# Antibody Fv variants against PqqD

The target was coenzyme PQQ synthesis protein D (PqqD) from Microbacteriaceae, possibly a single domain of it: MRVADGVGIEVDGDVVYAAPLPDGPIMVLQGVAALIWTVSAGLERGDVAGVVAERTGADVASIRADIDAFLREMLERGLLVED

The starting binder was an antibody Fv: VH: QVQLQESGPGLVKPSETLSLTCTVSGGSISSRGVSWGWIRQPPGKGLEWIGSINHRGRTFYNPSLKSRVTISVDTSKNQFSLKMNSMTAADTAVYYCARLEERLSSGLIAIFYADFDYWGQGTLVTVSS VL: QSALTQPPSVSGAPGQRVAISCTGSSALIGPYTYVHWYQQLPRTAPKLLIYGNDKRASGVPDRFSGSQSGTSASLVITGLQPEDEADYFCQSQLGMSRVQVFGTGTKVTVL

Backbone model:
């Protein structure tokens, strides 16, 4: 997965700001959302939940549905694309 | 309660520079989660945003005015200011300062937005020979 | 000029319902946008009424409500009162440039 063409990114500390350029809404990712965003770059969609689980100490089975729903929303909002 | 008050000259000659100051009381100009803006309203007309400055000093300007506008902050006086060069009769308006409350929507992917929740009373600036 | 369009005027009798539309491009009014509404009484500064599409500012009566659907936002005043006679402006923001856009304004007349 990678950032969609035409999306502007700004990072301020642990907070990610993403907007479809030039005039799209400013989307703000913090906490777990910022972690999922950071992990997603360069991974296949199906691999993201495993990496997040490893980094957070969570059980992958307990978080997979939420990770998958979040990635689906990022794709629908046009922030990420699959290869 | 946060209060804002504009100050500056009510009369400016054509081609000269307007300088206005907004004094903030009941809150700190350096507060996180707010920005500070200037809005004008020509007599009998609508509202036009001029520009804003956030707590870190980053400025945002109306593209139609950007070439002649500067907004700045003086934290020691709890004030922010507007300078507008090359004034013409078309710039005659009531000038307001206002607080821009910065907000995040609910949800994992939040949307940043902002509203003007406190306004000064406004000051009329006339551009005349 | 603003890219947010409102009707120039609306009118109603006391106790009636009036609605004010605000329309613009999908960048200004769309799925992930937030519209705010301001009341300006004669010779006074604007006052925030509605923020975030549908949230009333502190002290605003519940006869004022806001909504957003598609590329349109609406301010509704029910139980119209003489003190509601004022100008009303919508406002939204463009993208990361954070350009603030006010609507063209609507004069509400109470008959």
């Amino acid at each position: 997965m990678r950032v969609a063409d035409g999306v502007g990114i700004e990072v301020d500390g642990d907070v990610v700001y993403a907007a479809p350029l030039p005039d799209g809404p400013i989307m703000v990712l913090q906490g777990v959302a910022a972690l999922i965003w950071t992990v997603s770059a360069g991974l296949e969609r199906g691999d993201v939940a495993g990496v997040v689980a490893e980094r957070t100490g969570a059980d992958v089975a307990s978080i997979r549905a939420d990770i998958d729903a979040f990635l689906r929303e990022m794709l629908e909002r046009g922030l990420l694309v699959e290869d | 309660q946060v209060q804002l008050q504009e100050s500056g000259p009510g009369l400016v000659k054509p081609s000269e520079t307007l300088s206005l100051t907004c004094t903030v009381s009941g809150g700190s100009i350096s507060s996180r989660g707010v920005s500070w803006g200037w809005i004008r309203q020509p007599p009998g007309k609508g509202l036009e945003w001029i520009g804003s400055i956030n707590h870190r000093g980053r400025t945002f300007y109306n593209p139609s005015l950007k070439s002649r506008v500067t907004i700045s902050v003086d934290t020691s006086k709890n004030q922010f200011s507007l300078k507008m060069n090359s004034m013409t009769a078309a710039d005659t308006a009531v000038y307001y300062c206002a607080r821009l409350e910065e907000r995040l929507s609910s949800g994992l992917i939040a949307i940043f937005y902002a509203d003007f929740d406190y306004w000064g009373q406004g000051t009329l600036v006339t551009v005349s020979s | 000029q603003s890219a947010l369009t409102q009707p120039p005027s609306v009118s109603g009798a006391p106790g009636q319902r009036v609605a004010i539309s605000c329309t613009g491009s999908s960048a200004l009014i769309g799925p992930y946008t937030y519209v705010h509404w301001y009341q300006q009484l004669p010779r006074t500064a604007p006052k925030l009424l509605i923020y975030g599409n549908d949230k009333r500012a502190s002290g605003v009566p519940d006869r004022f409500s806001g909504s957003q659907s598609g590329t349109s936002a609406s301010l509704v005043i029910t139980g119209l009162q003489p003190e509601d006679e004022a100008d009303y402006f919508c406002q939204s923001q463009l993208g990361m440039s954070r350009v603030q856009v006010f609507g063209t304004g609507t004069k509400v007349t109470v008959l």

Numbering is sequential along each chain. Binder residues are labelled HC (heavy chain) or LC (light chain), and unlabelled residues belong to the target. All structures and binding effects came from computer modelling, with no experimental measurement.

## The site

The site centred on the target's Pro22 to Ile26 loop and the strand running on through Met27, Val28 and Leu29. Helical residues, including Phe70, Glu73, Met74 and Arg77, lay on one side, and strands carrying Glu10, Asp12 and Tyr17 on the other. CDR-H3 made backbone hydrogen bonds with Ile26 and Val28, CDR-H2 formed salt bridges with Glu10 and Asp12, and the light chain covered the loop.

Each variant was built from and compared with the working design, the best one up to that point.

## CDR-H3 and the light-chain contacts at the target loop

The edit HC I111L decreased predicted affinity. HC Ile111 had rested against Met27, and the leucine variant could not be placed reliably on the target. The two side chains are isomers, so shape probably mattered: isoleucine branches next to the backbone and suits an extended strand.

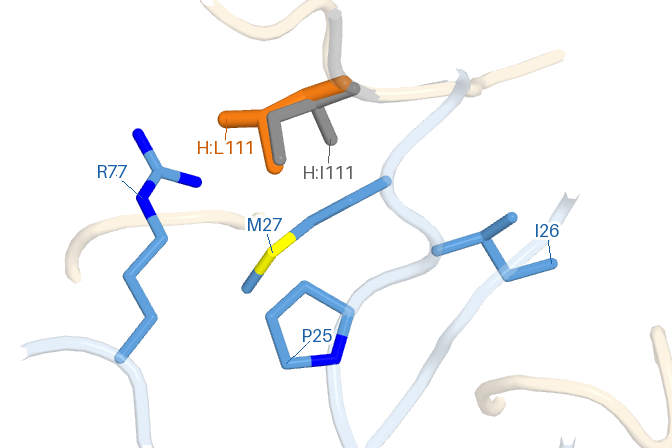
HC I111L near Pro25, Ile26, Met27 and Arg77, with the old side chain in gray, the new one in orange and target residues in blue. Each close-up shows one of several predicted models, with close polar atoms joined by dashes; a bond that most other predictions lack is treated as absent in the text.

Together, HC I109W, A110S and F112G were predicted to be harmful. HC Ile109 had sat among Met27, Phe70, Glu73, Met74 and Arg77, while HC Ala110 and HC Phe112 supplied the backbone bonds to Val28 and Ile26. No dependable pose emerged. Tryptophan may have been too bulky, and glycine removed the ring that covered Ile26, but these effects could not be separated.

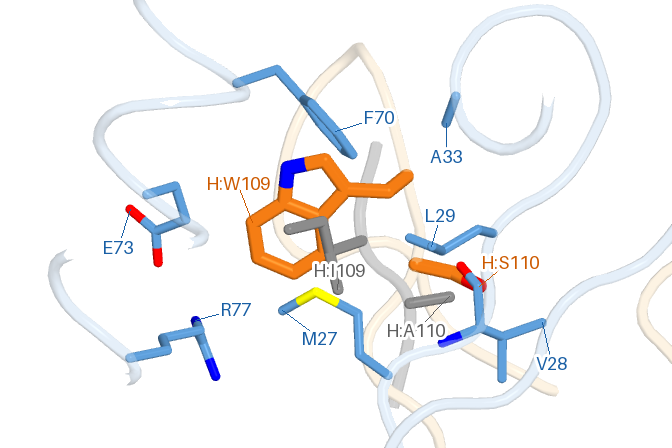
HC I109W and A110S with Met27, Val28, Leu29, Phe70, Glu73 and Arg77.

A variant carrying HC R56G, HC I109L and LC G95Y was disfavored by the calculation. It removed the charge that paired with Asp12, reshaped the side chain facing the helix, and added a ring where LC Gly95 had bonded to the backbone of Asp23. Its binding mode was uncertain, and any of these could have contributed.

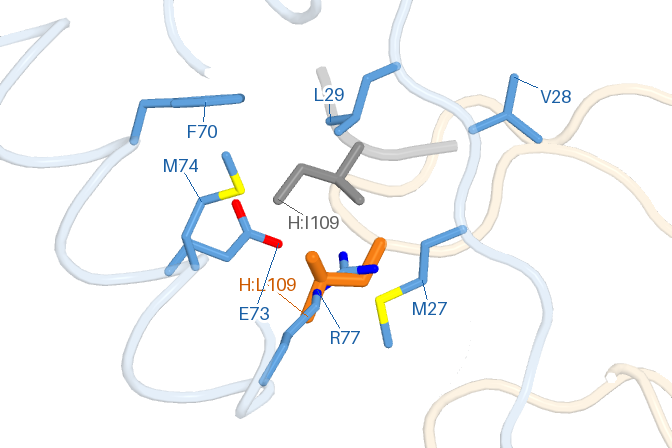
HC I109L, laid onto the earlier design's pose, among Met27, Phe70, Glu73, Met74 and Arg77.

On its own, LC G95E had a negative predicted effect, and the position of the Fv was unresolved. The backbone bond to Asp23 had brought LC Gly95 close to the target loop, where there may be little room for a side chain. Repulsion between glutamate and Asp23 could have added to the cost.

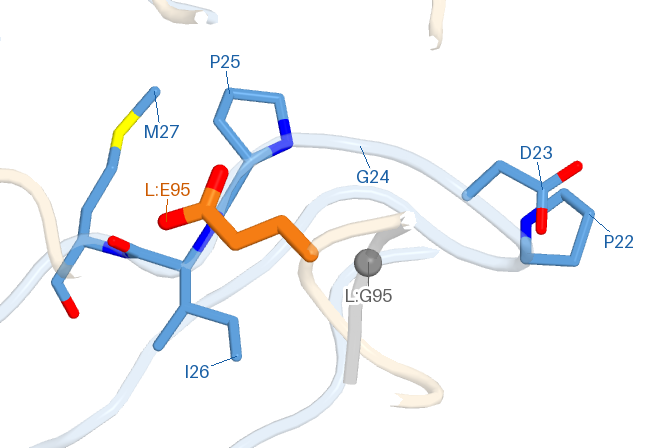
LC G95E, laid onto the earlier design's pose, beside the Pro22 to Met27 segment.

Pairing HC I109L with LC Y32F brought a predicted loss. LC Tyr32 had lain against Pro25, Met27 and Arg77, so both edits affected the surface around Met27 and Arg77. One moved a branch point and the other removed a hydroxyl. With no trustworthy pose, the contacts did not explain the result.

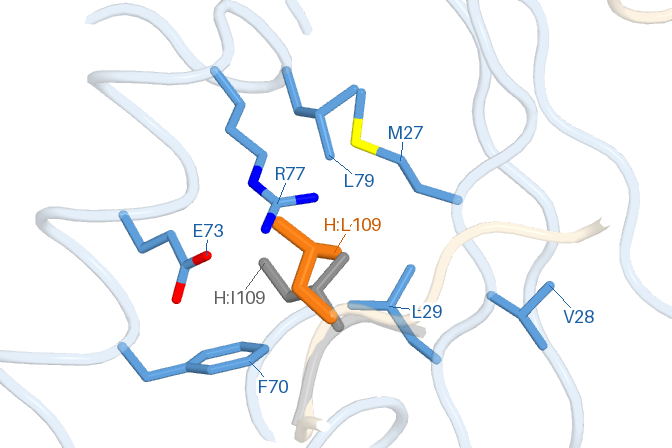
HC I109L near Met27, Leu29, Phe70, Glu73 and Arg77.

With HC A110P, predicted affinity increased greatly, and this variant became the working design. Proline kept the backbone bond to Val28, which it can accept through its carbonyl. New contacts joined HC Leu108 to Ala69, HC Ile111 to Pro25 and HC Arg56 to Asp12, while HC Ile109 left Phe70 and LC Tyr32 left Met27. Because proline restricts backbone rotation, it probably held CDR-H3 in a shape suited to the target strand.

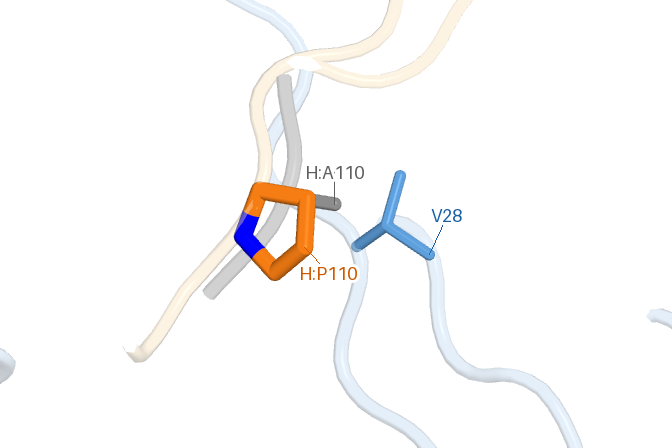
HC A110P beside Val28.

The combination of HC F112L and LC Y32M gave a predicted gain, and both edits were carried forward. HC Leu112 preserved the side-chain contact and backbone bond with Ile26 and also reached Tyr17. LC Met32 stayed on Pro25 and Arg77 and recovered Met27. These more flexible side chains may have followed the surface better than the rings did, although neither edit was tested alone.

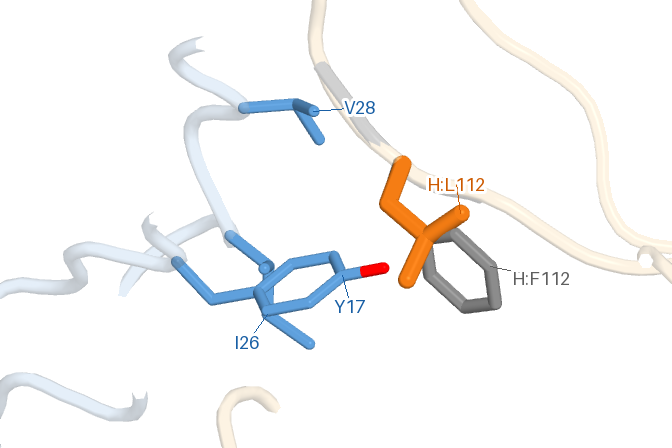
HC F112L with Tyr17, Ile26 and Val28.

## The acidic patch and the Val28 strand

HC R58I with HC P110S caused a large predicted loss. The salt bridge from HC Arg58 to Glu10 disappeared, and isoleucine found no lasting contact. Serine still bonded to the Val28 backbone, but the HC Leu108 contact with Ala69 and the HC Ile109 bond to Arg77 were gone, and HC Arg56 no longer nestled against Asp12. The missing charge and a looser CDR-H3 were both plausible causes.

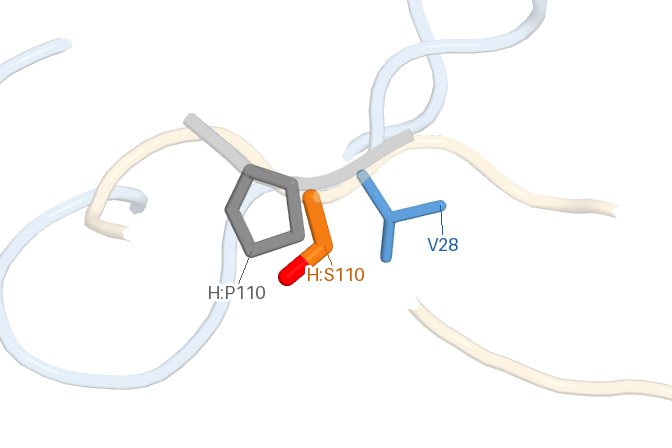
HC P110S beside Val28.

The calculation strongly disfavored HC L104N combined with HC P110I. Asparagine put a polar amide where HC Leu104 had covered Val28, and isoleucine gave up the constraint of the proline ring. The complex was too uncertain to show which change mattered more.

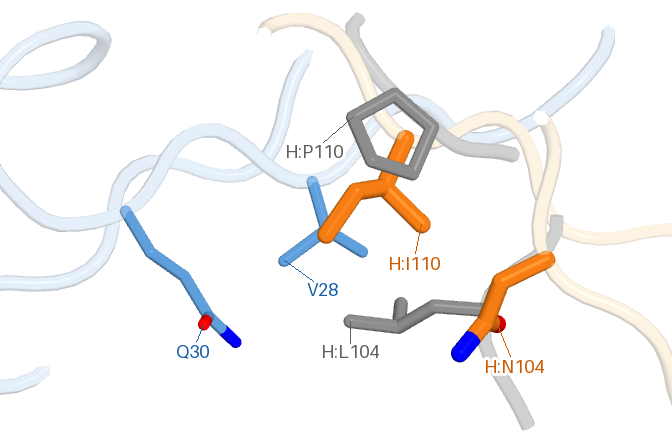
HC P110I and L104N near Val28 and Gln30.

HC R56K, LC L94V and LC S97G were jointly predicted to be helpful, and all three entered the working design. HC Lys56 maintained the contact and salt bridge with Asp12, and LC Val94 still met Asp23. Position LC 97 had no stable target contact as either serine or glycine. The new feature was a salt bridge from the unedited LC Arg98 to Glu10. A neighbouring glycine may have let CDR-L3 adjust to form it, but no single edit could be credited.

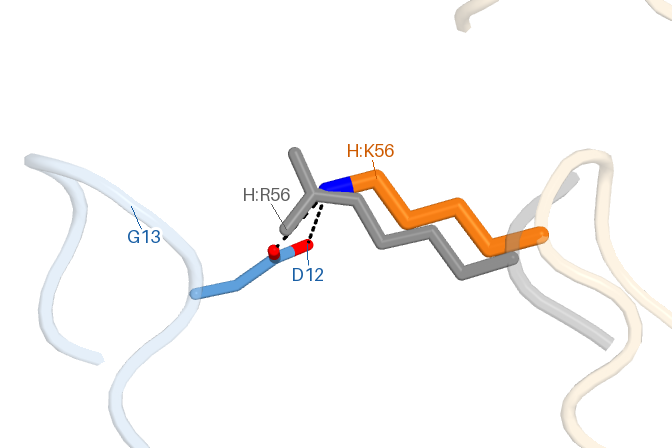
HC R56K near Asp12 and Gly13.

Predicted affinity fell sharply with LC A27N and LC R98Y, and no clear binding mode was found. LC Ala27 had only grazed Asp23, whereas LC Arg98 had paired with Glu10 and leaned on Ile26. Tyrosine cannot supply that charge, which made it the likelier, though unproven, cause.

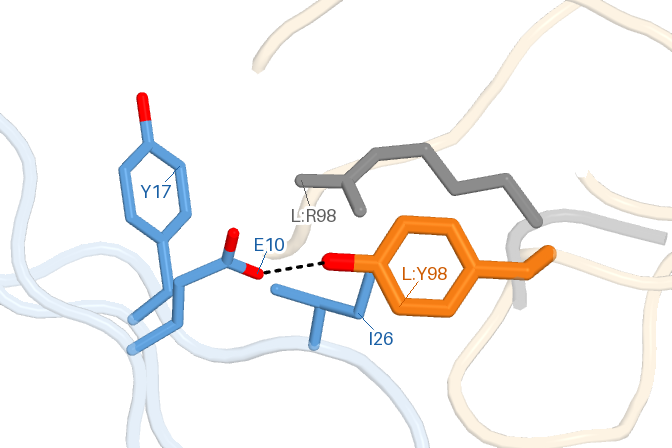
LC R98Y with Glu10, Tyr17 and Ile26.

For HC R58I, HC L108D and LC V99Y together, the predicted effect was strongly negative. The variant removed a partner of Glu10 and put a carboxylate where HC Leu108 had covered the nonpolar Ala69 and Phe70. LC Val99 had made no consistent target contact. The pose was unreliable, so the costs of losing the salt bridge and burying a charge remained inferences.

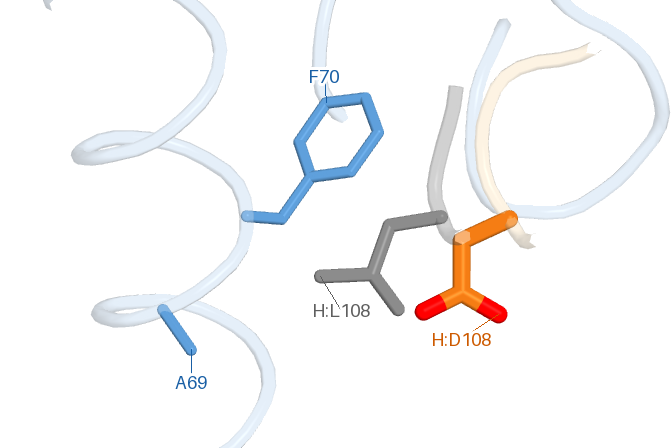
HC L108D beside Ala69 and Phe70.

## The surface around Ile26 and Met27

Combining HC I111F and L112I was predicted to be very harmful. Locally, little seemed amiss: HC Phe111 still met Pro25 and Met27, and HC Ile112 kept its Tyr17 and Ile26 interactions while adding Val28. LC Ala27 also closed in on Asp23. However, the salt bridges from HC Lys56 to Asp12 and from HC Arg58 to Glu10 both broke. The altered shapes may have shifted the Fv enough to pull CDR-H2 off the acidic patch.

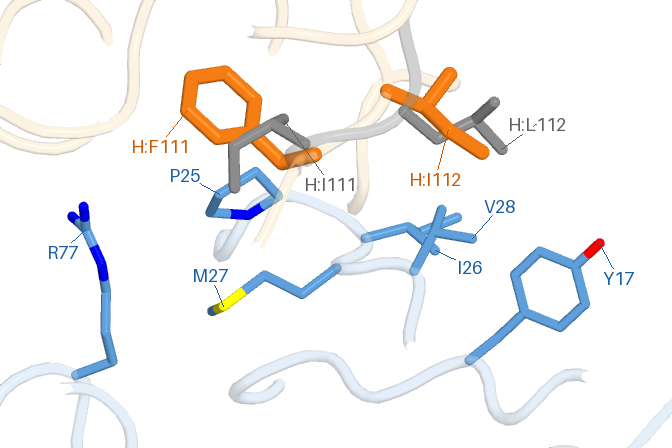
HC L112I and I111F with Tyr17, Pro25, Ile26, Met27, Val28 and Arg77.

A variant with HC I109L and LC M96I showed a decrease in predicted affinity. HC Leu109 retained the isoleucine's contacts and added one with Arg77, and LC Ala27 moved against Asp23. LC Met96 had stretched across Gly8, Ile9, Glu10, Ala19 and Ile26, but the shorter isoleucine reached only Ala19 and Leu21. LC Met32 also lost Met27, and LC Arg98 lost its salt bridge. The contacts pointed toward the methionine edit, although HC I109L had appeared only in disfavored variants.

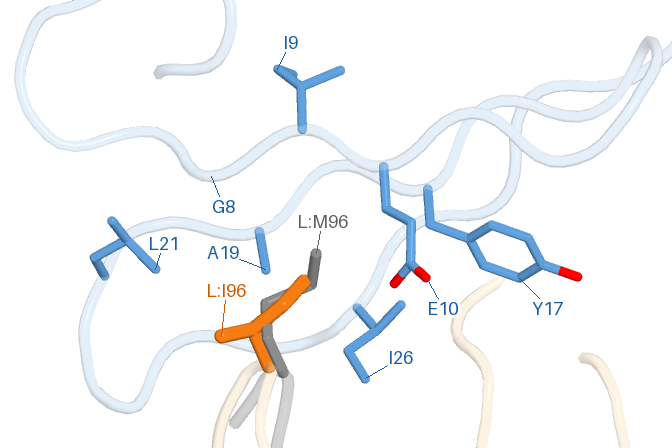
LC M96I among Gly8, Ile9, Glu10, Tyr17, Ala19, Leu21 and Ile26.

The set HC L104Y, P110N and I111V produced a large predicted loss. HC Tyr104 stayed on Val28 and HC Asn110 kept the backbone bond, but the smaller HC Val111 lost Met27 and merely brushed Pro25 and Ile26. HC Leu108 came away from Ala69 and Phe70, and HC Ile109 lost its bond to Arg77. As in the variant with HC P110S, replacement of the proline coincided with a poorer fit against the helix.

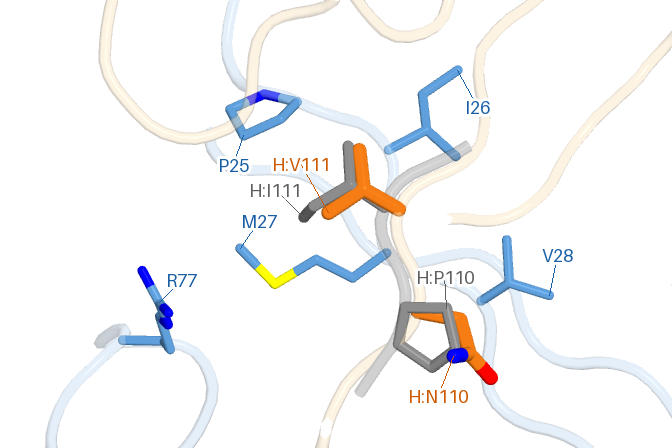
HC P110N and I111V with Pro25, Ile26, Met27, Val28 and Arg77.

HC I111K, LC A27P and LC G95R together were heavily disfavored by the calculation, and the Fv had no well-defined placement. Lysine brought a charge to the nonpolar Pro25 and Met27, close to the positive Arg77. LC Ala27 and LC Gly95 had been in only light contact with the target loop. Glutamate, tyrosine and arginine at LC 95 had now all appeared in disfavored variants, consistent with limited space, though only glutamate was tested alone.

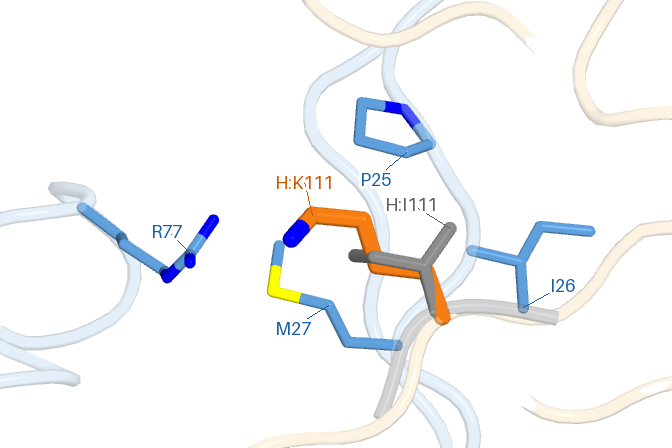
HC I111K near Pro25, Ile26, Met27 and Arg77.

The single edit HC L112K greatly decreased predicted affinity. Lysine kept the backbone bond and side-chain contact with Ile26 but lost Tyr17. Further away, HC Arg58 lost its salt bridge, LC Val94 left Asp23, and HC Lys56 fitted less closely against Asp12. A charged group was probably a poor match for the largely nonpolar patch that leucine had covered.

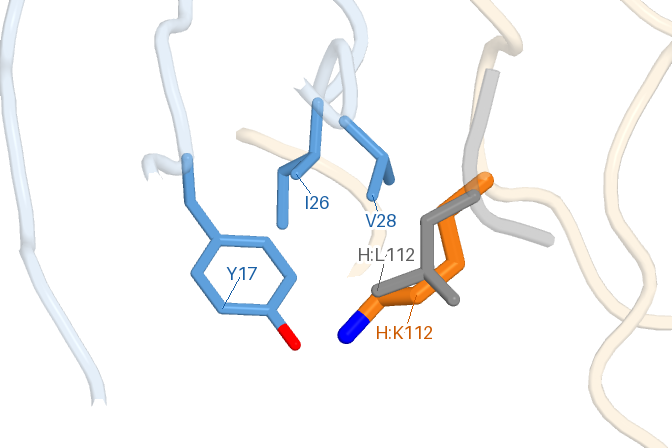
HC L112K with Tyr17, Ile26 and Val28.

With HC I111W, LC M96L and LC R98F, the predicted effect was markedly negative. HC Trp111 added Ile26 to the Pro25 and Met27 contacts. LC Leu96 gained Leu21 but lost Ile9 and Glu10, and LC Phe98 stayed on Ile26 without the salt bridge. CDR-H3 also shifted: HC Leu108 traded Phe70 for Glu73, HC Pro110 picked up Leu29 as HC Ile109 lost it, and the HC Ile109 bond to Arg77 gave way to simple contact. The added nonpolar bulk apparently did not compensate for the lost polar interactions.

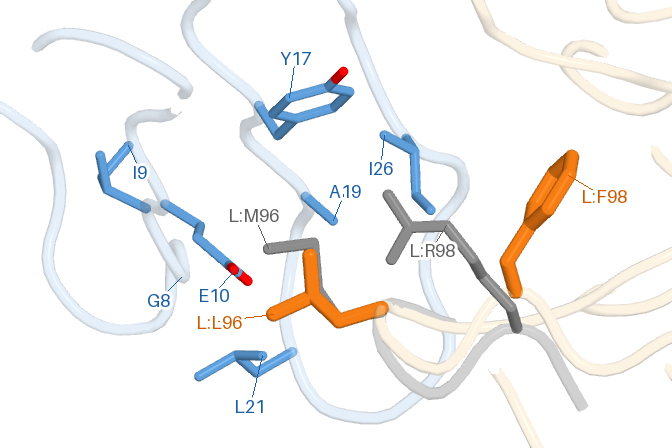
LC M96L and R98F among Gly8, Ile9, Glu10, Tyr17, Ala19, Leu21 and Ile26.

## The final design

The best design carried HC R56K, A110P and F112L with LC Y32M, L94V and S97G. The calculation favored it strongly over the start, and its interface was modelled with confidence.

Final sequence: VH: QVQLQESGPGLVKPSETLSLTCTVSGGSISSRGVSWGWIRQPPGKGLEWIGSINHKGRTFYNPSLKSRVTISVDTSKNQFSLKMNSMTAADTAVYYCARLEERLSSGLIPILYADFDYWGQGTLVTVSS VL: QSALTQPPSVSGAPGQRVAISCTGSSALIGPMTYVHWYQQLPRTAPKLLIYGNDKRASGVPDRFSGSQSGTSASLVITGLQPEDEADYFCQSQVGMGRVQVFGTGTKVTVL

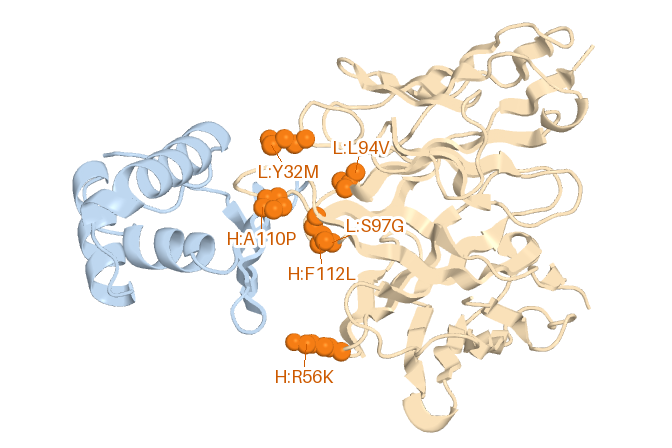
The whole final complex, with the target in pale blue, the binder in pale orange and side chains that differ from the start as orange spheres.

## What the predictions favor against PqqD

The predictions favored a constrained CDR-H3 bonded to the backbone of Ile26 and Val28. Proline at HC 110 was the only gain traced to a single edit. Around it, medium-sized aliphatic side chains carried the interface: HC Leu104 on Val28, HC Leu108 on Ala69 and Phe70, HC Ile109 between strand and helix, HC Ile111 on Pro25 and Met27, and HC Leu112 on Tyr17 and Ile26.

At the acidic patch, the favored designs kept positive charges, with lysine or arginine at HC 56 for Asp12 and arginines at HC 58 and LC 98 for Glu10. The light chain was best served by long, flexible methionines at LC 32 and LC 96, and by glycine at LC 95.

The single edits argued against leucine at HC 111, lysine at HC 112 and glutamate at LC 95. Combined edits suggested, less directly, avoiding replacement of the proline, large rings at HC 109 or HC 111, polar groups at HC 104 or HC 108, and removal of either arginine facing Glu10. Extra local contacts did not ensure a predicted gain when salt bridges or the fit against the helix were lost elsewhere.